# Designing an antibody Fv against a DUF5615 family PIN-like protein

Target, a DUF5615 family PIN-like protein from Chloroflexota: MKIRYLLDENLSPRVKLTILRHYPELDVLRVGDEDAPALGTLDPDMLDWLDVYQRVLVTDNRKSIPGHIADHFAAGKHHWGIFLVRKRTSLLLLAEALYVYWSTTEATQWRDVTEWLPV

Starting Fv (each chain numbered sequentially, with H: marking heavy-chain residues, L: light-chain residues, and no prefix the target's): VH: EVKLEESGGGLVQPGGSMKLSCATSGFTFSKYVMDWVRQSPEKGLEWVAEILTKSSESATYYAESVKGRFTISRDDSKRRVYLQMNTLRAEDTGIYYCTGEKVGGPYIEYWGQGTLVTVSA VL: DVVMTQTPLSLPVSLGNQASISCRSSQSLELIFSPSLLHWYLQKPGQSPKLLIYKVSNRASGVPDRFSGSGSGTDFTLKISRVEAEDLGVYFCSQMTFFPPTFGSGTKLEIK

Backbone model:
Amino acid sequence: MKIRYLLDENLSPRVKLTILRHYPELDVLRVGDEDAPALGTLDPDMLDWLDVYQRVLVTDNRKSIPGHIADHFAAGKHHWGIFLVRKRTSLLLLAEALYVYWSTTEATQWRDVTEWLPV
Amino acid sequence: EVKLEESGGGLVQPGGSMKLSCATSGFTFSKYVMDWVRQSPEKGLEWVAEILTKSSESATYYAESVKGRFTISRDDSKRRVYLQMNTLRAEDTGIYYCTGEKVGGPYIEYWGQGTLVTVSA
Amino acid sequence: DVVMTQTPLSLPVSLGNQASISCRSSQSLELIFSPSLLHWYLQKPGQSPKLLIYKVSNRASGVPDRFSGSGSGTDFTLKISRVEAEDLGVYFCSQMTFFPPTFGSGTKLEIK
């Protein structure tokens, strides 16, 4: 099962374009897309959505999300992976990292895992 | 049949303003990133501005040479792109092309015929 | 910004002969897992540019196989194996690997 991504709204709106210019085979949604959570969706509702629709969240906002993940797990719920983007990561390096994870791992490997992207 | 038709060019004095329009048809406008590219004898082809799709918040980007003076906008219901140009300079003289790039296509797929902008006293 | 340098600026050629156009970038466009976003456009007299080659070596739809692109890093080449009258115009290379997109100065292909 290949990884499918959801880009958080706090990432540059240009991220999706950059990914698809280089790696059009990736399945990428952004918060605010027609089939994605609306802009401004709160973390608890976001985590519920991610569990149902089986996407890895890509985000640079890590302050409140660990607490919401803990509450989510305490309620017996799950997610399909959360990839954290380090500050100062270029759009090109981010796109490359997502391609590497997509090409070398499977979606099931990231169930309930939070991982810093290596860039 | 895909069409991109620019209009609004002409002669303008330095410091003046002008608004370019691009009427589009024959493709799914909402799926396209839209740009303005200009051409002059001195600088050749030069990227000017870009506006992303509505799903990417219609985010805008500008060449340093026009930042703060030019504004790109789009109207998806009318399938149009605009370029508001203020504080025009002689170096802004050129043919202005409206261009389209489909999300997931890594190149300029469509070019309009161009509209000439001449900035001269 | 990435500067794209084309040579020659003018290329007179006899019909049926090969033409070769060079494009050099001021920094490497090399990517580990993706082709460089290095493209070629042809602007015929009185027309707007049209896509010819994308991602270094891929011909756009309807482009004859006498056109080929190659290169890597900073050095890229467009070749036309047998020039025809319809090939006349100005050829531009372009890069989109780095923001902002930039274009070469153009090479005018003309008949000797």

Every structure here, and every gain, loss or tie, is computed rather than measured.

## Heavy-chain loops CDR-H2 and CDR-H3

Q: H:L52 rests against P13 and R14, while H:G104 grazes L20 and P24. With L to D at position H:52 and G to D at position H:104, would binding suffer?

A: Yes, predicted binding suffers. The antibody docks differently, with H:D52 just reaching R88 and H:D104 finding no stable partner. Losing leucine's nonpolar surface may contribute, but this variant cannot separate the replacements.

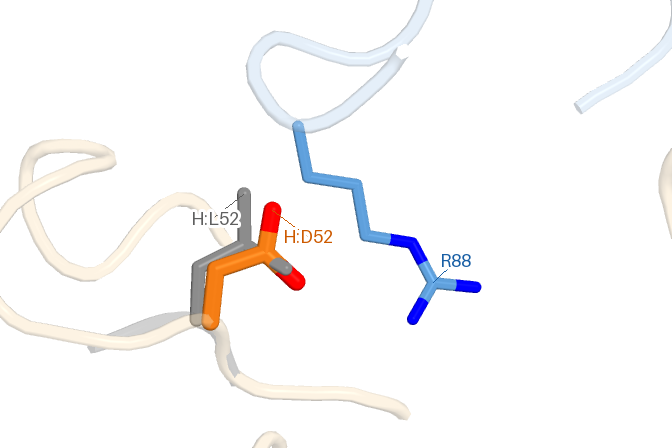
L to D at position H:52 near R88, with the old binder overlaid on the new pose (old side chain gray, new orange, target residues blue). These views use one predicted model apiece and draw its polar contacts as dashes; the discussion ignores those that don't recur across predictions.

Q: H:E101 forms a salt bridge with R21. Is E to K at position H:101 worth pursuing?

A: No, it is predicted to bind far worse. No reliable pose emerges, probably because a favorable charge pair becomes a repulsive one.

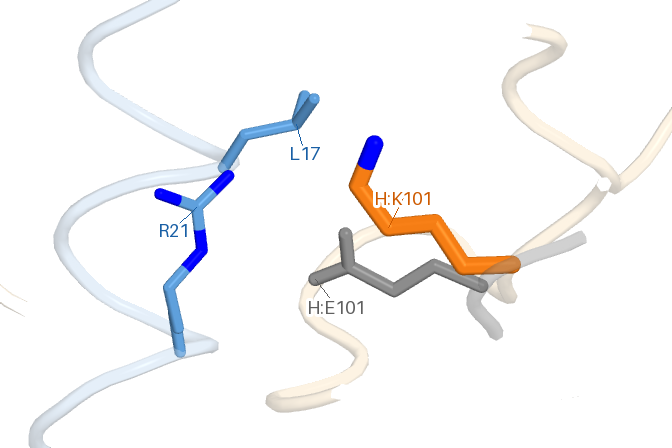
E to K at position H:101, beside L17 and R21.

## CDR-L1 and the heavy-chain periphery

Q: L:I32 brushes E96, and L:S34 lies against Y23 while hydrogen-bonding to the H22 backbone. Do I to Y at position L:32 and S to Y at position L:34 together improve, impair or maintain binding?

A: They are predicted to impair it severely. The antibody cannot be placed with confidence, perhaps because one or both rings lack room.

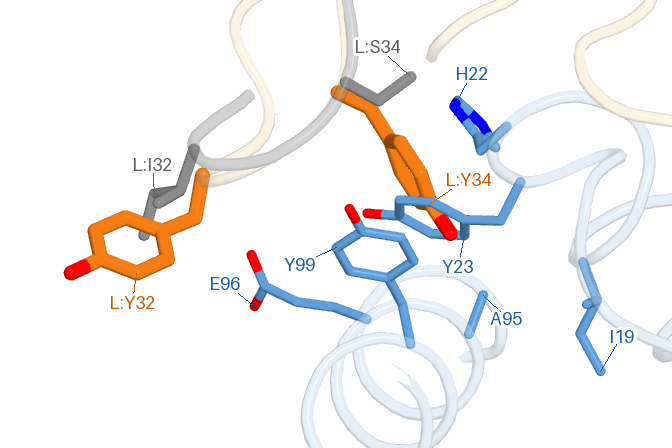
I to Y at position L:32 and S to Y at position L:34, overlaid on the parent's pose near H22, Y23 and E96.

Q: H:S56 lightly touches P13, as H:G104 does L20 and P24. Which bin fits S to A at position H:56 plus G to K at position H:104: stronger binder, weaker binder or no change?

A: A much weaker predicted binder, with no dependable pose. Such light contacts explain little, though CDR-H3 may need glycine's compactness or flexibility.

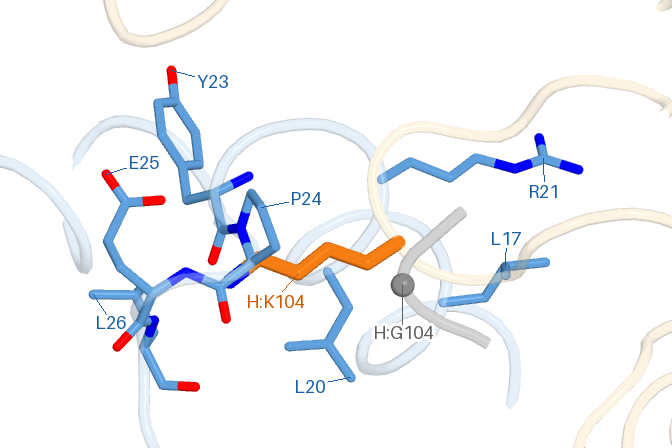
G to K at position H:104, overlaid on the parent's pose near L20, R21 and P24.

Q: L:S34 meets Y23 and the H22 backbone. Is S to L at position L:34, alone, a downgrade from the parent?

A: Yes, a large predicted downgrade that leaves the pose uncertain. Leucine adds bulk and removes a hydroxyl, suggesting that this spot suits a small polar residue.

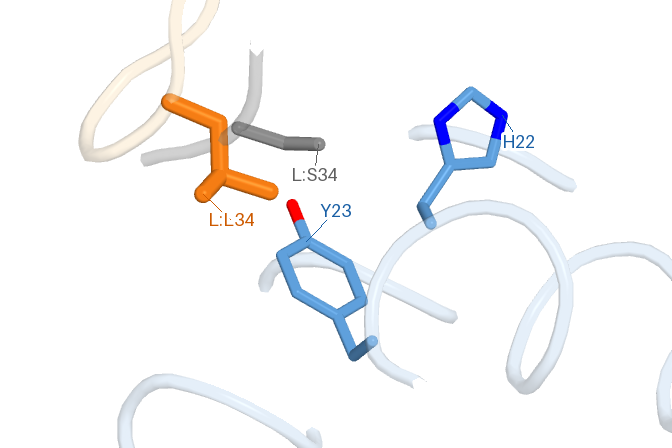
S to L at position L:34, beside H22 and Y23.

Q: H:G104 only skims L20 and P24. If G to D at position H:104 is the sole replacement, does binding suffer?

A: Yes, predicted binding falls sharply, and no convincing pose is found. Variants with either charge here lose, hinting that size or backbone freedom matters. The contacts do not explain why the earlier pairing with H:D52 costs less.

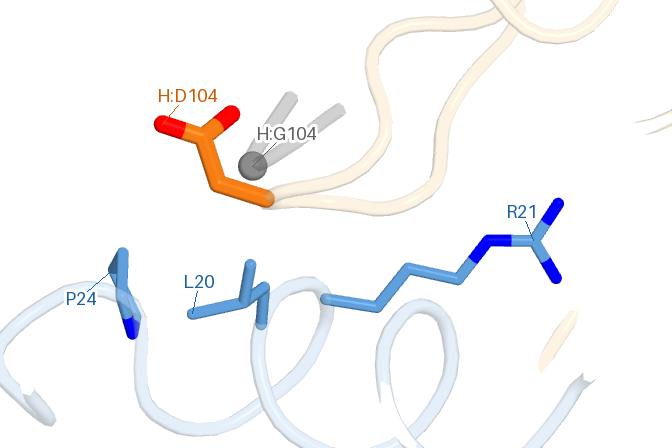
G to D at position H:104, overlaid on the parent's pose near L20, R21 and P24.

## CDR-L1 and CDR-H1

Q: L:F33 sits against the helical residues E96, Y99 and V100. Is F to Y at position L:33 worth pursuing?

A: Yes, it is predicted to bind better, and it becomes the parent. L:Y33 keeps the same partners, so the contacts do not explain the gain. Its hydroxyl may suit this partly polar surface.

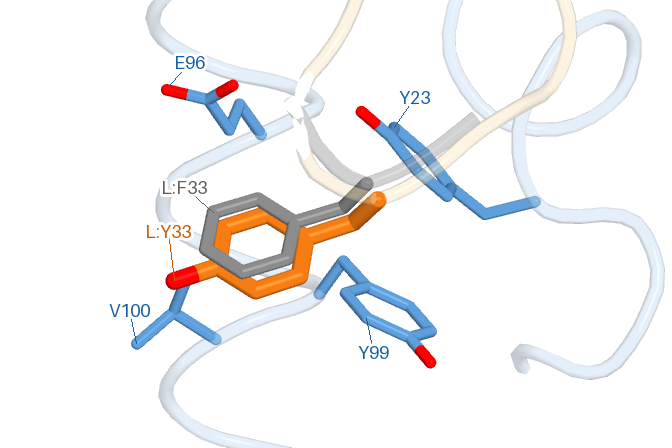
F to Y at position L:33, among Y23, E96, Y99 and V100.

Q: In this parent, L:L31 leans on H22. Does L to F at position L:31 improve, impair or maintain binding?

A: It is expected to impair binding. L:F31 meets L92 and E96 instead, and L:S34 gains a hydrogen bond to H22. Despite these new contacts, the rigid ring may fit less well than leucine.

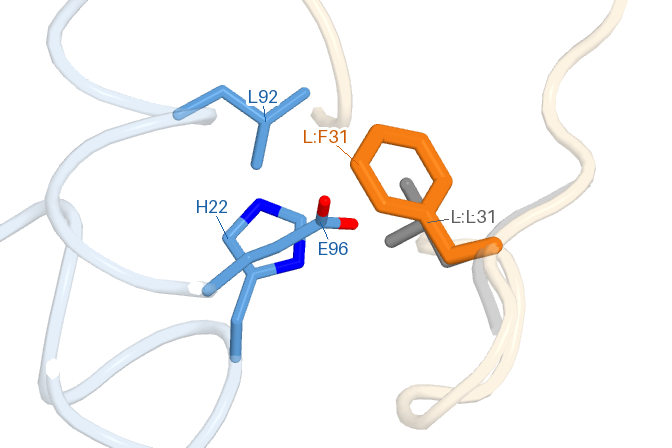
L to F at position L:31, near H22, L92 and E96.

Q: H:M34, in CDR-H1, has no lasting target contact. Does M to I at position H:34 give a stronger binder, a weaker binder or no change?

A: Essentially no predicted change, so the parent keeps methionine. Isoleucine also stays off the target, which probably explains the tie.

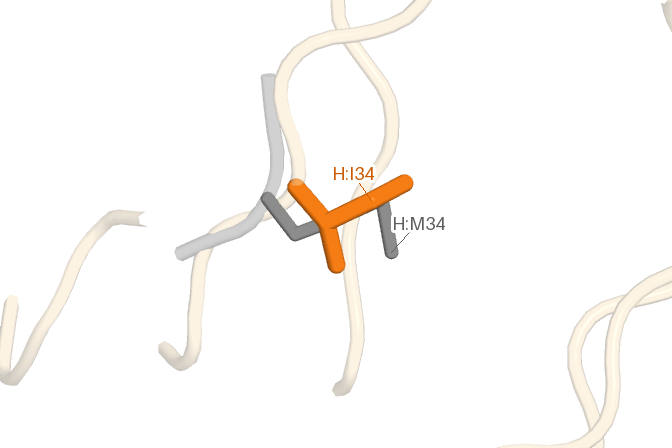
M to I at position H:34, with no target residue close enough to draw.

Q: L:Y33 lies against E96, Y99 and V100. Should Y to W at position L:33 count as a downgrade?

A: Yes, a predicted downgrade. Tryptophan touches the same residues, leaving the cause unclear. Its larger ring system may fit less neatly, and it lacks tyrosine's hydroxyl.

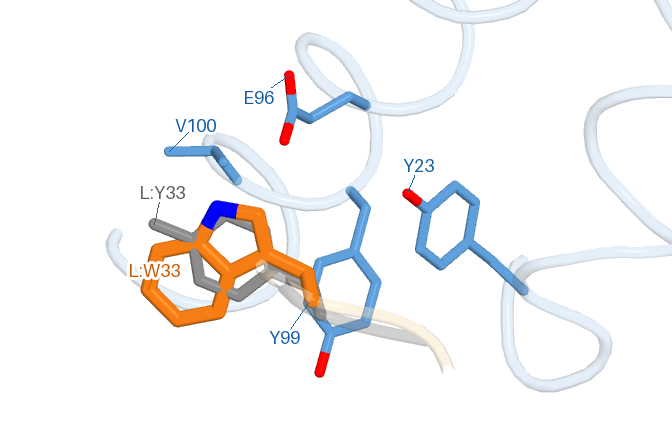
Y to W at position L:33, among Y23, E96, Y99 and V100.

Q: L:L31 contacts H22. With L to G at position L:31, would binding suffer?

A: Yes, computed binding drops steeply. Glycine scarcely reaches E96, L:Y33 trades E96 for Y23, and L:S34 loses its bond to the H22 backbone. Since phenylalanine also loses, a medium-sized side chain may brace this loop best.

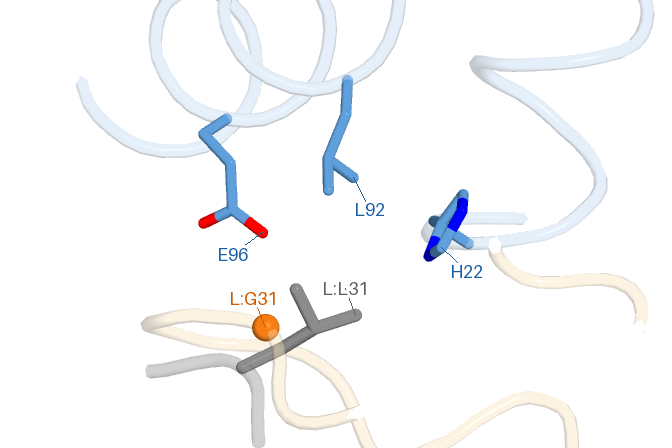
L to G at position L:31, near H22, L92 and E96.

## CDR-H2 and the light-chain loops

Q: H:E50 forms salt bridges with R14 and R21. Is E to D at position H:50 worth pursuing?

A: Yes, modelled binding improves, and the replacement joins L:Y33 in the parent. H:D50 pairs only with R14, and L:L31 loses contact with H22. These losses do not explain the gain, though a shorter, less flexible acid might meet R14 more favorably.

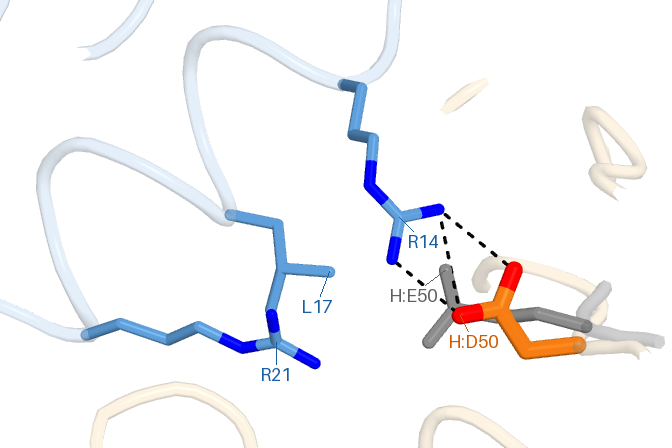
E to D at position H:50, near R14, L17 and R21.

Q: L:S34 touches Y23 and bonds to the H22 backbone, while L:L37 lies against R21 and H22. Do S to H at position L:34 and L to V at position L:37 improve, impair or maintain binding?

A: Together they impair predicted binding. L:H34 touches Y23 and Y99 and hydrogen-bonds to E25, while L:V37 keeps only H22. Nearby, L:L31 regains H22, L:K55 bonds to that residue's backbone, and L:I32 takes over E96 from L:Y33. Added bulk at L:34 or the lost R21 contact may outweigh the new interactions.

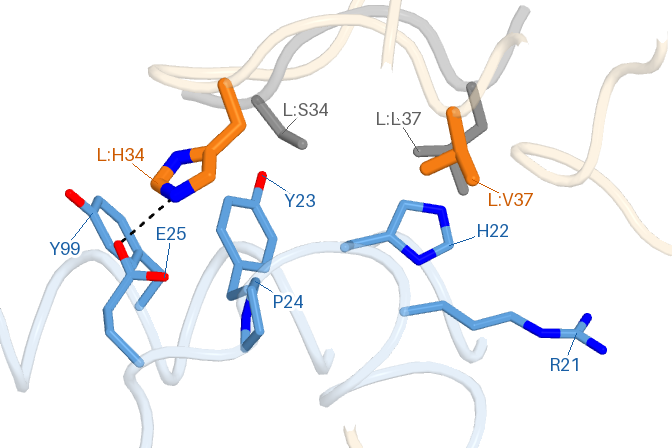
S to H at position L:34 and L to V at position L:37, near R21, H22, Y23, E25 and Y99.

Q: H:E57 forms a salt bridge with R30, and L:T97, in CDR-L3, grazes H22 and L92. Where does E to Y at position H:57 plus T to Q at position L:97 belong: stronger binder, weaker binder or no change?

A: A stronger predicted binder, and both replacements are kept. H:Y57 nestles against P13, R30 and L39, hydrogen-bonding to R30 and the V31 backbone, while L:Q97 settles against H22. New hydrogen bonds link H:S55 to K16 and the L:M96 backbone to R21, although H:L52 leaves P13 and L:F98 leaves L92. Broader packing and hydrogen bonding plausibly repay the lost salt bridge, but neither replacement can be credited alone.

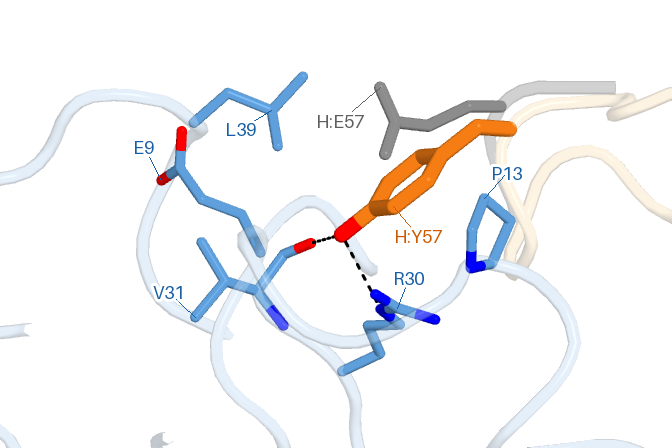
E to Y at position H:57, among P13, R30, V31 and L39.

## The whole interface

The best design carries L:Y33, H:D50, H:Y57 and L:Q97, and is predicted to bind far better than the start, with a confidently modelled interface.

Final sequence: VH: EVKLEESGGGLVQPGGSMKLSCATSGFTFSKYVMDWVRQSPEKGLEWVADILTKSSYSATYYAESVKGRFTISRDDSKRRVYLQMNTLRAEDTGIYYCTGEKVGGPYIEYWGQGTLVTVSA VL: DVVMTQTPLSLPVSLGNQASISCRSSQSLELIYSPSLLHWYLQKPGQSPKLLIYKVSNRASGVPDRFSGSGSGTDFTLKISRVEAEDLGVYFCSQMQFFPPTFGSGTKLEIK

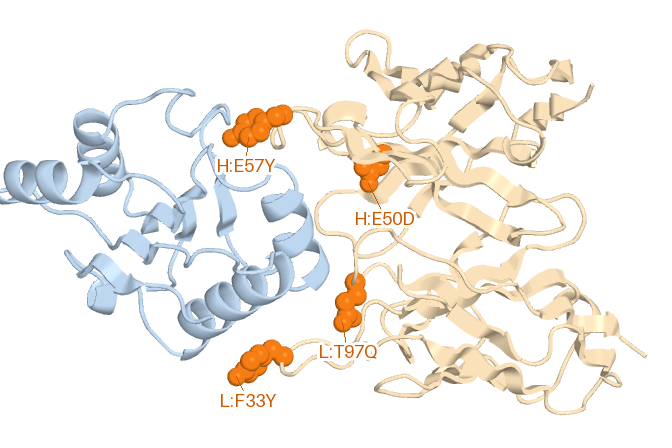
The final complex, with the target pale blue, the binder pale orange and side chains that differ from the start as orange spheres.

The predictions favor acids facing the target's helical arginines: H:D50 at R14 and H:E101 at R21. Nonpolar and aromatic side chains surround these pairs, with H:L52, H:Y61 and L:F99 against R14, L:L37 against R21 and H22, and H:V33 and H:V103 against L17 and L20 respectively, though none of these is varied alone.

They also favor tyrosine at L:33 against E96, Y99 and V100, a medium-sized leucine at L:31, a small serine at L:34 beside Y23, and glycine at H:104. Tyrosine at H:57 near R30 and glutamine at L:97 near H22 are favored as a pair. They disfavor reversing the charge at H:101, placing a charged side chain at H:104, enlarging L:34, using tryptophan at L:33, and putting glycine or phenylalanine at L:31.